# Designing a minibinder along a strand of a TlpA-family disulfide reductase

An exposed β-strand poses an awkward chemical problem: its backbone needs hydrogen-bond partners in the right register, while the surrounding side chains mix greasy patches with charges that are costly to bury. This site, on a TlpA disulfide reductase family protein from Brevibacterium, was such a case. All structures and outcomes below were computed, and none was measured.

Target sequence: MKLAGQTTSGDSFDLHDWHGSPVVLNLWYAACPPCREEAPDLQKSYESFREERVRFLGINVRDQAAASDAFTRHFGITYPSMLDNEGRAVSALSGLLPPQAVPSTVVLDSNGRPAARVVGIVDRSTLDGLITDVLDEETR

Starting 76-residue minibinder: MKIKTLTKELKDGTIVTASVYEGESPSGKIYLSLVFRPSKPSPLFRKIKIPPLPNAKTFEEAEEIAKKVLEELAKQ

Computed backbone of the complex, before any changes:
């Protein structure tokens, strides 16, 4: 999987630099009701793996920076997001996260390969289990 | 909570498991979600074509979407 760009805070990122860590990608936008329902669980899952070097990236598919930042501030989201209203990230993900499947979550293994895809709301128990499974496979 | 699991073998021998969930959100709303997971890394898992159907409103509709996604993965 190849994806690089800037977060809404202005930081540069490249998924290639995140090899060695599982990556959680989450497609969302601010006015999406099910995105709001899952946001607390996504943040709790992120916090649960703080010591395990698991990366999270939100991919906002519709908003400008102001709405994206208001959402993440409101829900206390501390992992980075990128804006993708021009479709570069969706294009790079080529069928893993189609724009109409919001919210969607992809878990990449530490080599950037898709290990799971979730369409719709993901809860903490499901996401924690997926991440744990990927981490366990990589310590074998 | 309702959970159903479906499986399909891809052309490269990878087995994809689709789990269909019906659960309740913290606000009390019923939600549907689909989880797809390959038995091993596979380039065929990366190219998923989802049918242009309305979002599933029932567990049975979510099962049908999951079946269609598995069929599309297997056709690659």

The binder's third strand paired with the target's A115–V119 strand through the backbones of L34 and F36. Binder V35 lay against target V118 and L130, R37 reached an acidic helix, and S25 and S27 hydrogen-bonded to target E37. Each design was built on the reference, meaning the best design so far, and compared with it. Substitutions always refer to the binder.

## Design 1

Against the target, I3->T, S25->D and R46->N made for an essentially unchanged binder in the prediction. D25, on the second strand, set a negative charge beside target E37, and both serine hydrogen bonds to it disappeared. In the first helix, N46 touched target P114 where the arginine had touched L96. Position 3 stayed off the interface, and the reference was kept.

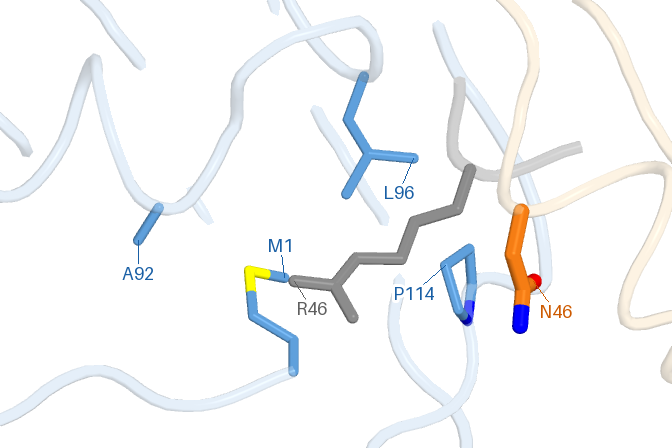
R46->N with target A92, L96 and P114; in close-ups the old side chain is gray, the new one orange and the target's residues blue. Each close-up shows one of several predicted models, with close polar atoms joined by dashes; the description keeps to bonds found in a majority of the models.

## Design 2

The variant with Y21->H, F36->M, R37->E and I48->H was compared with the reference, and its predicted binding was far worse. R37 had hydrogen-bonded to the backbone of target A115 and formed a salt bridge with E137. Glutamate did neither and sat near target D133, a likely source of repulsion. M36 kept the strand pairing, but loop residue H48 traded packing on target R117 for a backbone hydrogen bond, and the pose shifted.

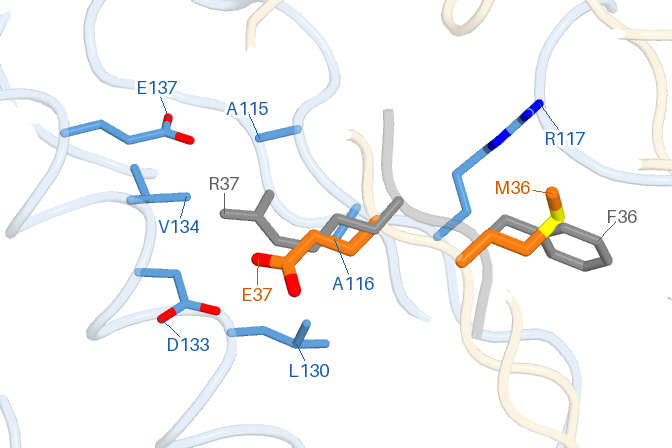
R37->E and F36->M with target A115, R117, D133 and E137.

## Design 3

With R37->M, P38->I and I50->N, the modelled complex was far less stable. M37 rested on target A116, L130 and D133, but had no charge to offer the acidic helix. I38 gained a backbone hydrogen bond with target A115, while loop residue N50 let go of R117. The added contacts apparently could not make up for what was lost.

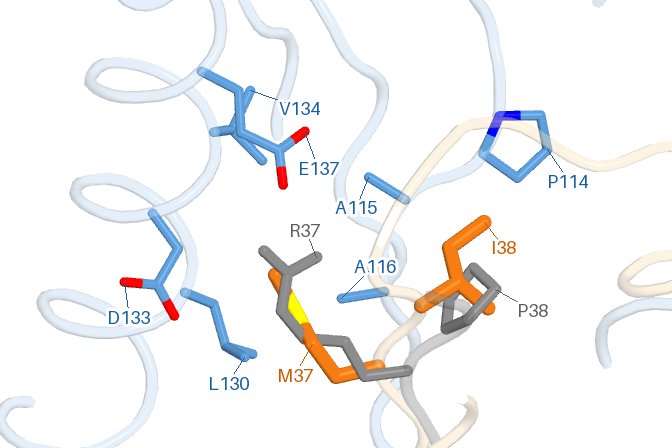
R37->M and P38->I with target A115, A116, L130 and D133.

## Design 4

V35->T, F36->M, R37->M and I50->M made for a far worse predicted binder. The complex could not be placed with confidence, so its contacts were unknown. Plausibly, threonine put a hydroxyl where valine had met nonpolar target V118 and L130, just as the neighboring salt bridge was removed.

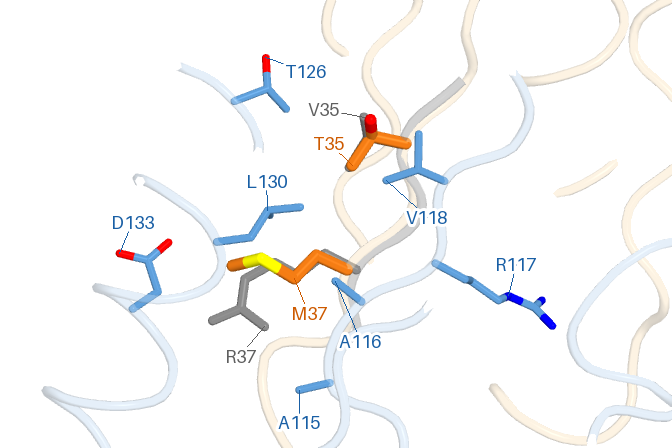
R37->M and V35->T with target V118, L130 and D133.

## Design 5

The variant carrying S27->I, L34->M, I50->L and N55->A was predicted to bind worse than the reference. I27 had no hydroxyl for target E37, and L50 moved from target R117 to P98. M34 still paired with target V119, but unchanged S25 and R37 lost their polar contacts. New ones from binder K2 to target D123 and T126 seemingly did not compensate.

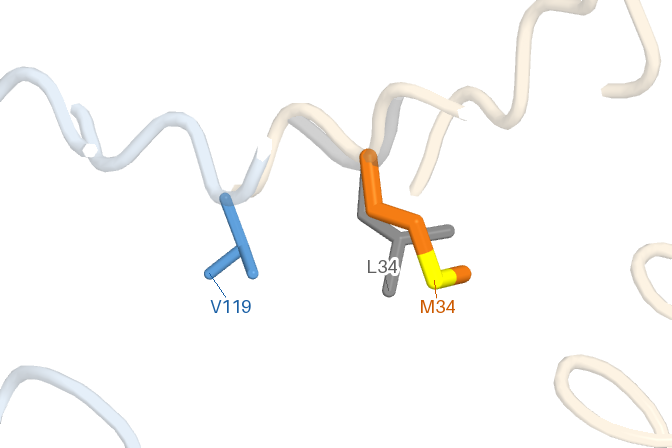
L34->M with target V119.

## Design 6

Once the binder acquired S25->D, S27->T and L34->V, the computed complex was far less stable. Both hydrogen bonds to target E37 went, but that had been tolerated in design 1. V34 retained the backbone bond with target V119, so the contacts did not explain the size of the drop. A shorter side chain there may have supported the strand less well.

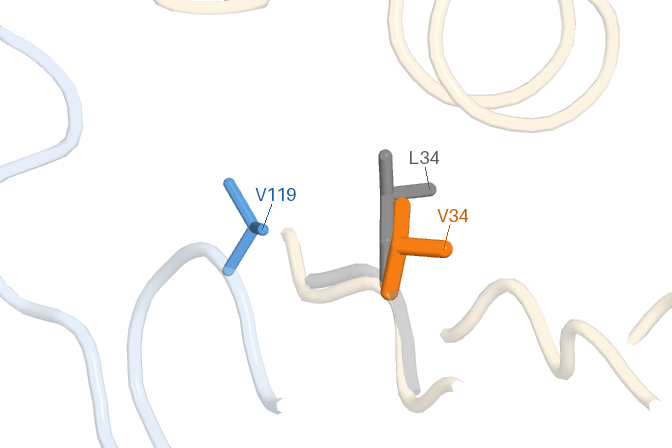
L34->V with target V119.

## Design 7

S25->D and P26->K left predicted binding about the same, and the reference stayed. D25 again lay against the like-charged target E37, and binder S27 lost its bond to it. The loop proline had only grazed that glutamate, whereas K26 hydrogen-bonded to it through the backbone. Proline lacks an amide hydrogen, so replacing it can free a donor, which may have offset the losses.

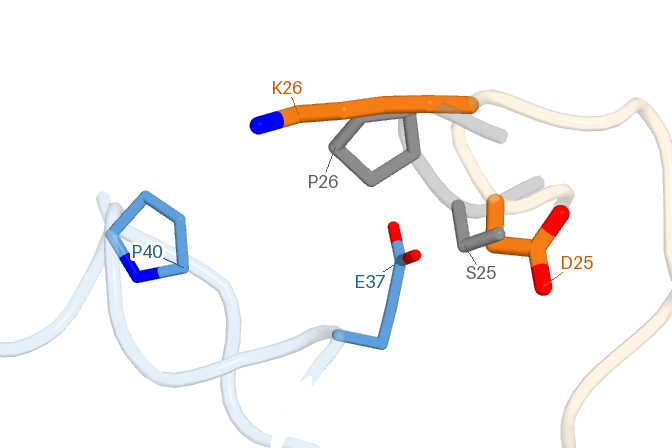
S25->D and P26->K with target E37 and P40.

## Design 8

The P38->F, L44->N and R46->D variant was judged far worse in predicted binding. F38 exchanged proline's packing on target A115 for a backbone hydrogen bond. D46 made no lasting contact, leaving target L96, and binder I48 came off R117. Position 44 touched the target in neither form, though losing a helical leucine could have loosened the binder itself.

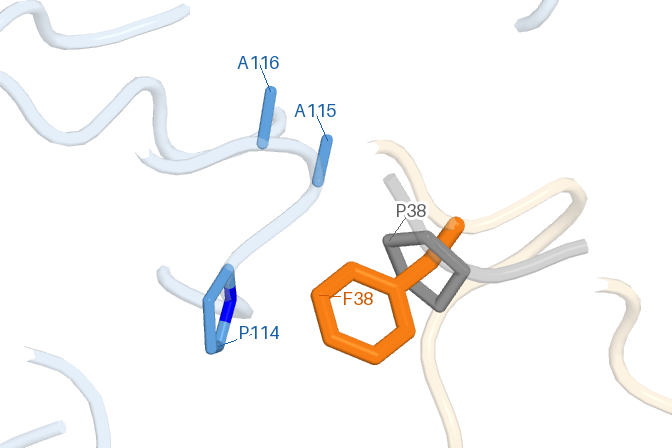
P38->F with target P114, A115 and A116.

## Design 9

With S25->T and R46->N, the complex was predicted to be more stable, and this design became the reference. T25 kept the hydrogen bond to target E37 and added packing against it, as suits a side chain with both a hydroxyl and a methyl. N46 moved from target L96 to P114, and binder I48 gained a backbone bond to R117. Since N46 had also appeared in the neutral design 1, threonine was a plausible contributor, though it was not tested alone.

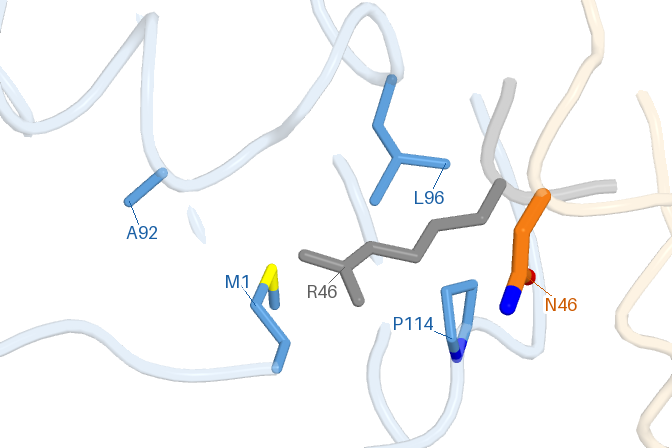
R46->N with target A92, L96 and P114.

## Design 10

P26->W, F36->E, N46->W and I50->W made for a far worse binder in the model. Some contacts looked attractive: E36 formed a salt bridge with target R117, W26 touched target P33, and W50 added P98. However, W46 left target P114, while binder S27, R37 and P41 lost contacts with target E37, A115 and R113, respectively. The bulky rings may have disturbed the fit.

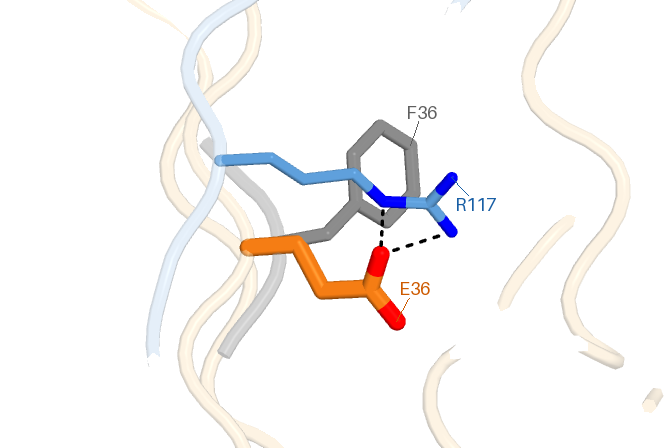
F36->E with target R117.

## Design 11

Set against the reference, the T25->D and K29->E variant had worse predicted binding. Aspartate replaced threonine's hydrogen bond to target E37 with a like charge, and binder S27 lost its bond too. K29, on the third strand, had just brushed that glutamate, and E29 made no steady contact. Losing donors while adding acids probably suited this spot poorly.

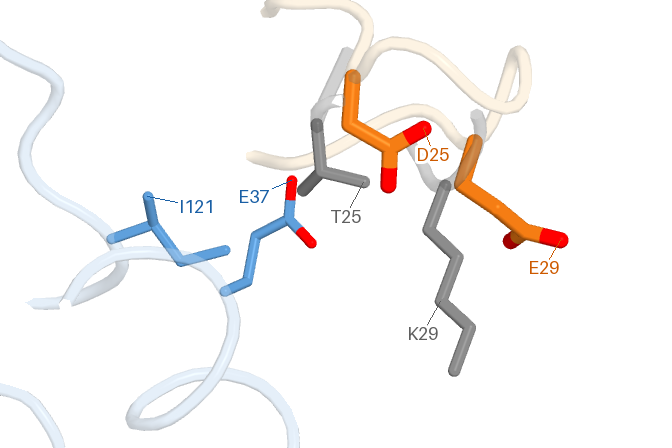
T25->D and K29->E with target E37 and I121.

## Design 12

Given T25->K, Y31->A and S33->Y, the modelled complex was less stable. K25 left target E37 for a salt bridge with D41 and contact with I121. On the third strand, A31 lost the tyrosine's packing on target I121. Y33 spread over target G120, I121 and T126 and hydrogen-bonded to D123 and T126, but gave up serine's bond to the I121 backbone. The original ring and small hydroxyl may simply have fitted better.

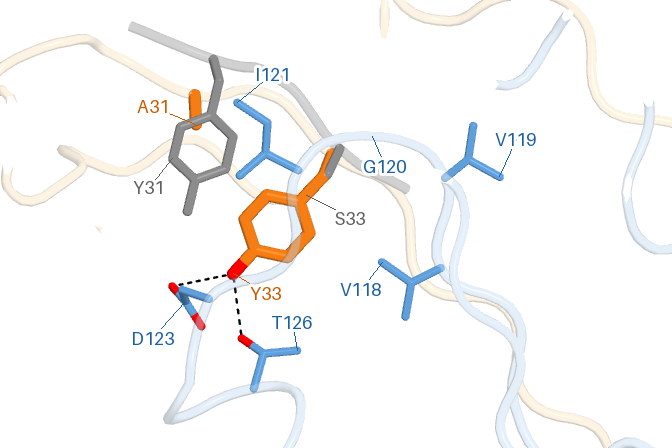
S33->Y and Y31->A with target G120, I121, D123 and T126.

## Design 13

F36->E, R37->F and I48->W produced a far worse predicted binder, with no reliable placement on the target. Phenylalanine could not reproduce arginine's salt bridge, and tryptophan was much bulkier than the isoleucine beside target R117. Either might have mattered, but there were no trustworthy contacts to check.

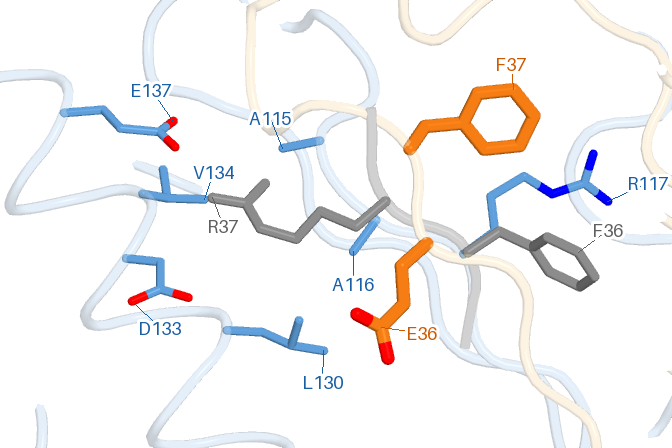
R37->F and F36->E, laid onto the earlier design's pose, with target R117, D133 and E137.

## Design 14

The T25->D, P26->K and L73->G variant was predicted to bind better and became the reference. As in design 7, D25 lay against target E37 while K26 made a backbone hydrogen bond to it. G73, in the second helix, had no target contact. Elsewhere, binder F45 gained a backbone bond to target R117, N46 reached L96 and P52 met P98, although S27, F45 and I48 each lost a contact. The D25/K26 pair had been neutral earlier, so the gain may have depended on N46 or G73.

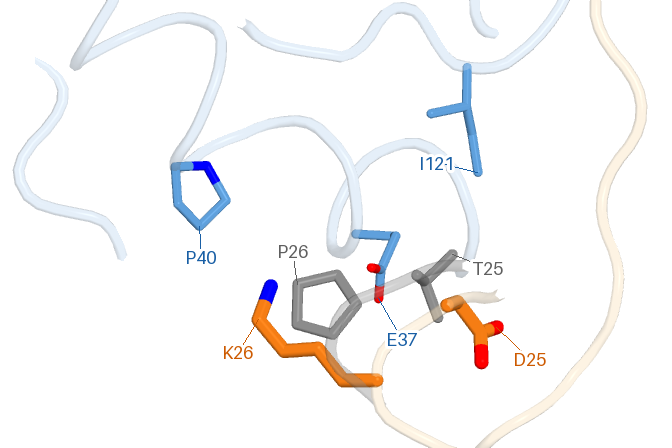
T25->D and P26->K with target E37, P40 and I121.

## Design 15

With D25->S, S33->T, R37->E and F45->T, the computed complex was far less stable. R37 had been bridging target D133 and E137, and glutamate again put a like charge near D133. T45 kept the backbone bond to target R117 but lost the ring's packing, and T33 lost contact with G120. Removing the acid at position 25 did not rescue the combination.

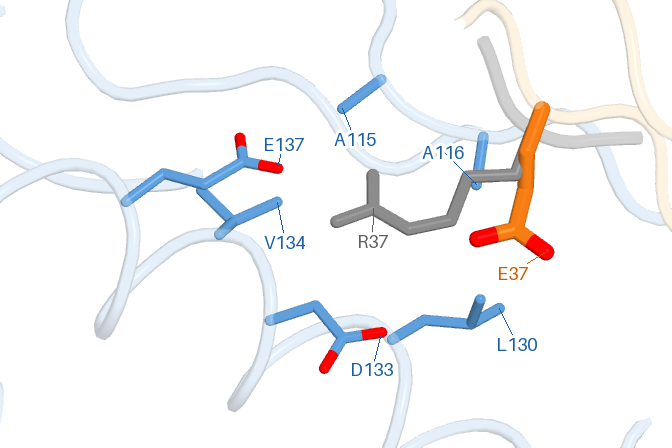
R37->E with target L130, D133 and E137.

## Design 16

S33->F, L34->I and P38->L made for a far worse binder by prediction. F33 covered target G120 and I121 but had no hydroxyl for the I121 backbone. I34 kept the strand pairing, and L38 swapped packing on target A115 for a backbone bond. Binder D25 and K26 came away from target E37, suggesting that changes along the strand had carried through to the loop.

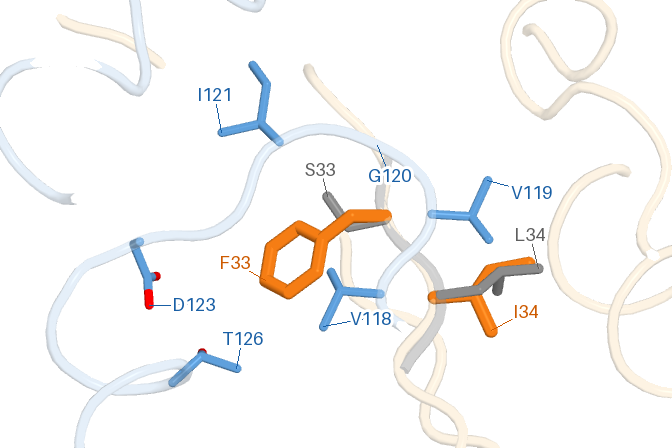
S33->F and L34->I with target V119, G120 and I121.

## Design 17

The Y21->F, D25->E, R37->K and I48->V variant was judged far worse in modelled binding. K37 kept a salt bridge with target D133 but lost E137 and the A115 backbone, perhaps because lysine lacks arginine's broad spread of donors. E25 remained a like charge near target E37, and binder K26 lost its bond there. V48 kept its backbone bond to target R117, and F21 gained contact with I121.

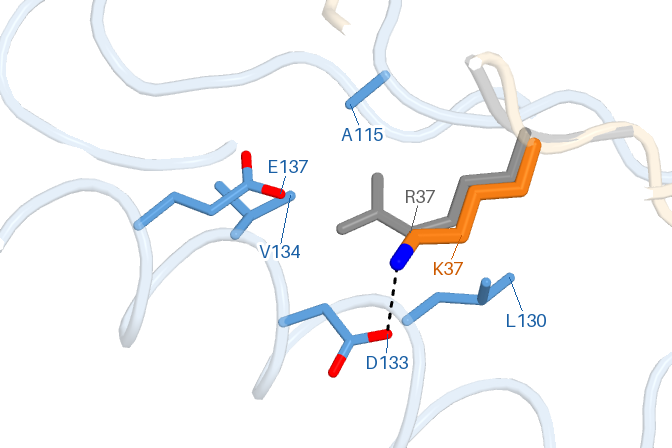
R37->K with target A115, D133 and E137.

## Design 18

Once D25->F, K26->R, N46->H and P51->Y were introduced, the predicted complex was far less stable, and the pose moved. F25 lay on target E37, but R26 lost the backbone bond to it. H46 left target L96 and P114, and loop residue Y51 made no steady contact. Larger side chains at both ends of the interface may have displaced the binder.

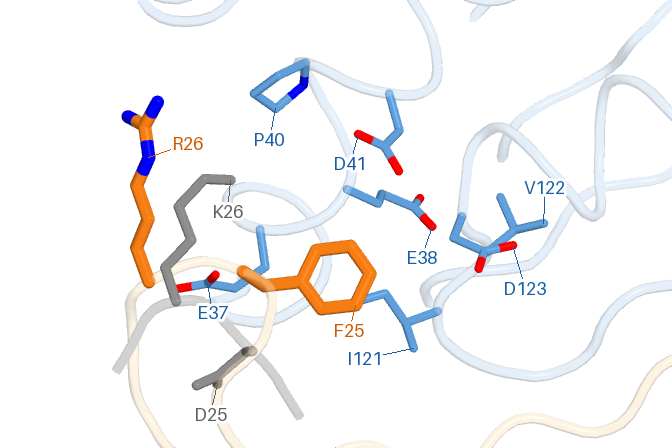
D25->F and K26->R with target E37, P40, D41 and I121.

## Design 19

Against the target, T5->D, Y21->L, K29->E and P54->N made for a better predicted binder, which became the reference. L21 only grazed target T126, as tyrosine had, and the other three made no lasting contact. Binder M1 gained packing on target D123, while R37 lost its links to A115 and E137 but kept D133. These contacts did not explain the gain, which may have arisen within the binder's fold.

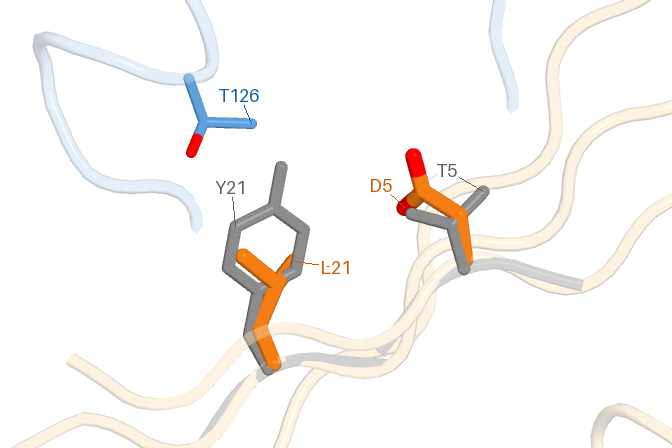
Y21->L and T5->D with target T126.

## What the predictions favored

Design 19 was the best overall, with a confidently modelled interface and far better predicted binding than the start. It carried forward the substitutions of designs 9, 14 and 19, with D25 replacing T25.

Final sequence: MKIKDLTKELKDGTIVTASVLEGEDKSGEIYLSLVFRPSKPSPLFNKIKIPPLNNAKTFEEAEEIAKKVLEEGAKQ

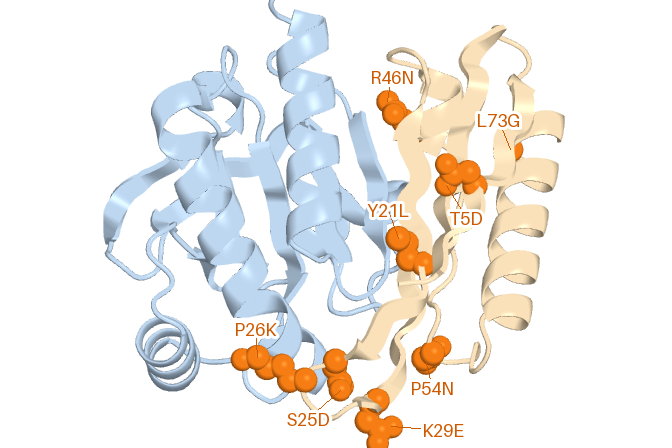
The whole final complex, with the target pale blue, the binder pale orange and side chains that differ from the start as orange spheres.

Substitutions always came in groups, so these preferences are inferences. The predictions favored an intact third strand: L34 and F36 pairing with target V119 and R117, nonpolar V35 against V118 and L130, and proline at 38 on A115. Binder Y31 supplied a ring for target I121, and S33 a small hydroxyl for its backbone. Arginine at 37, facing target D133, looked especially important, since every design replacing it fared far worse, even with lysine.

Around that core, the models favored binder F45, I48 and I50 along target R117, and a compact asparagine at 46 by P114. Near target E37, they accepted either threonine at 25 or aspartate accompanied by a backbone hydrogen bond from K26.

They argued against an acid at binder position 37, bulky aromatics added around the rim, and giving up the strand's original side chains for extra contacts, which repeatedly accompanied weaker predicted binding.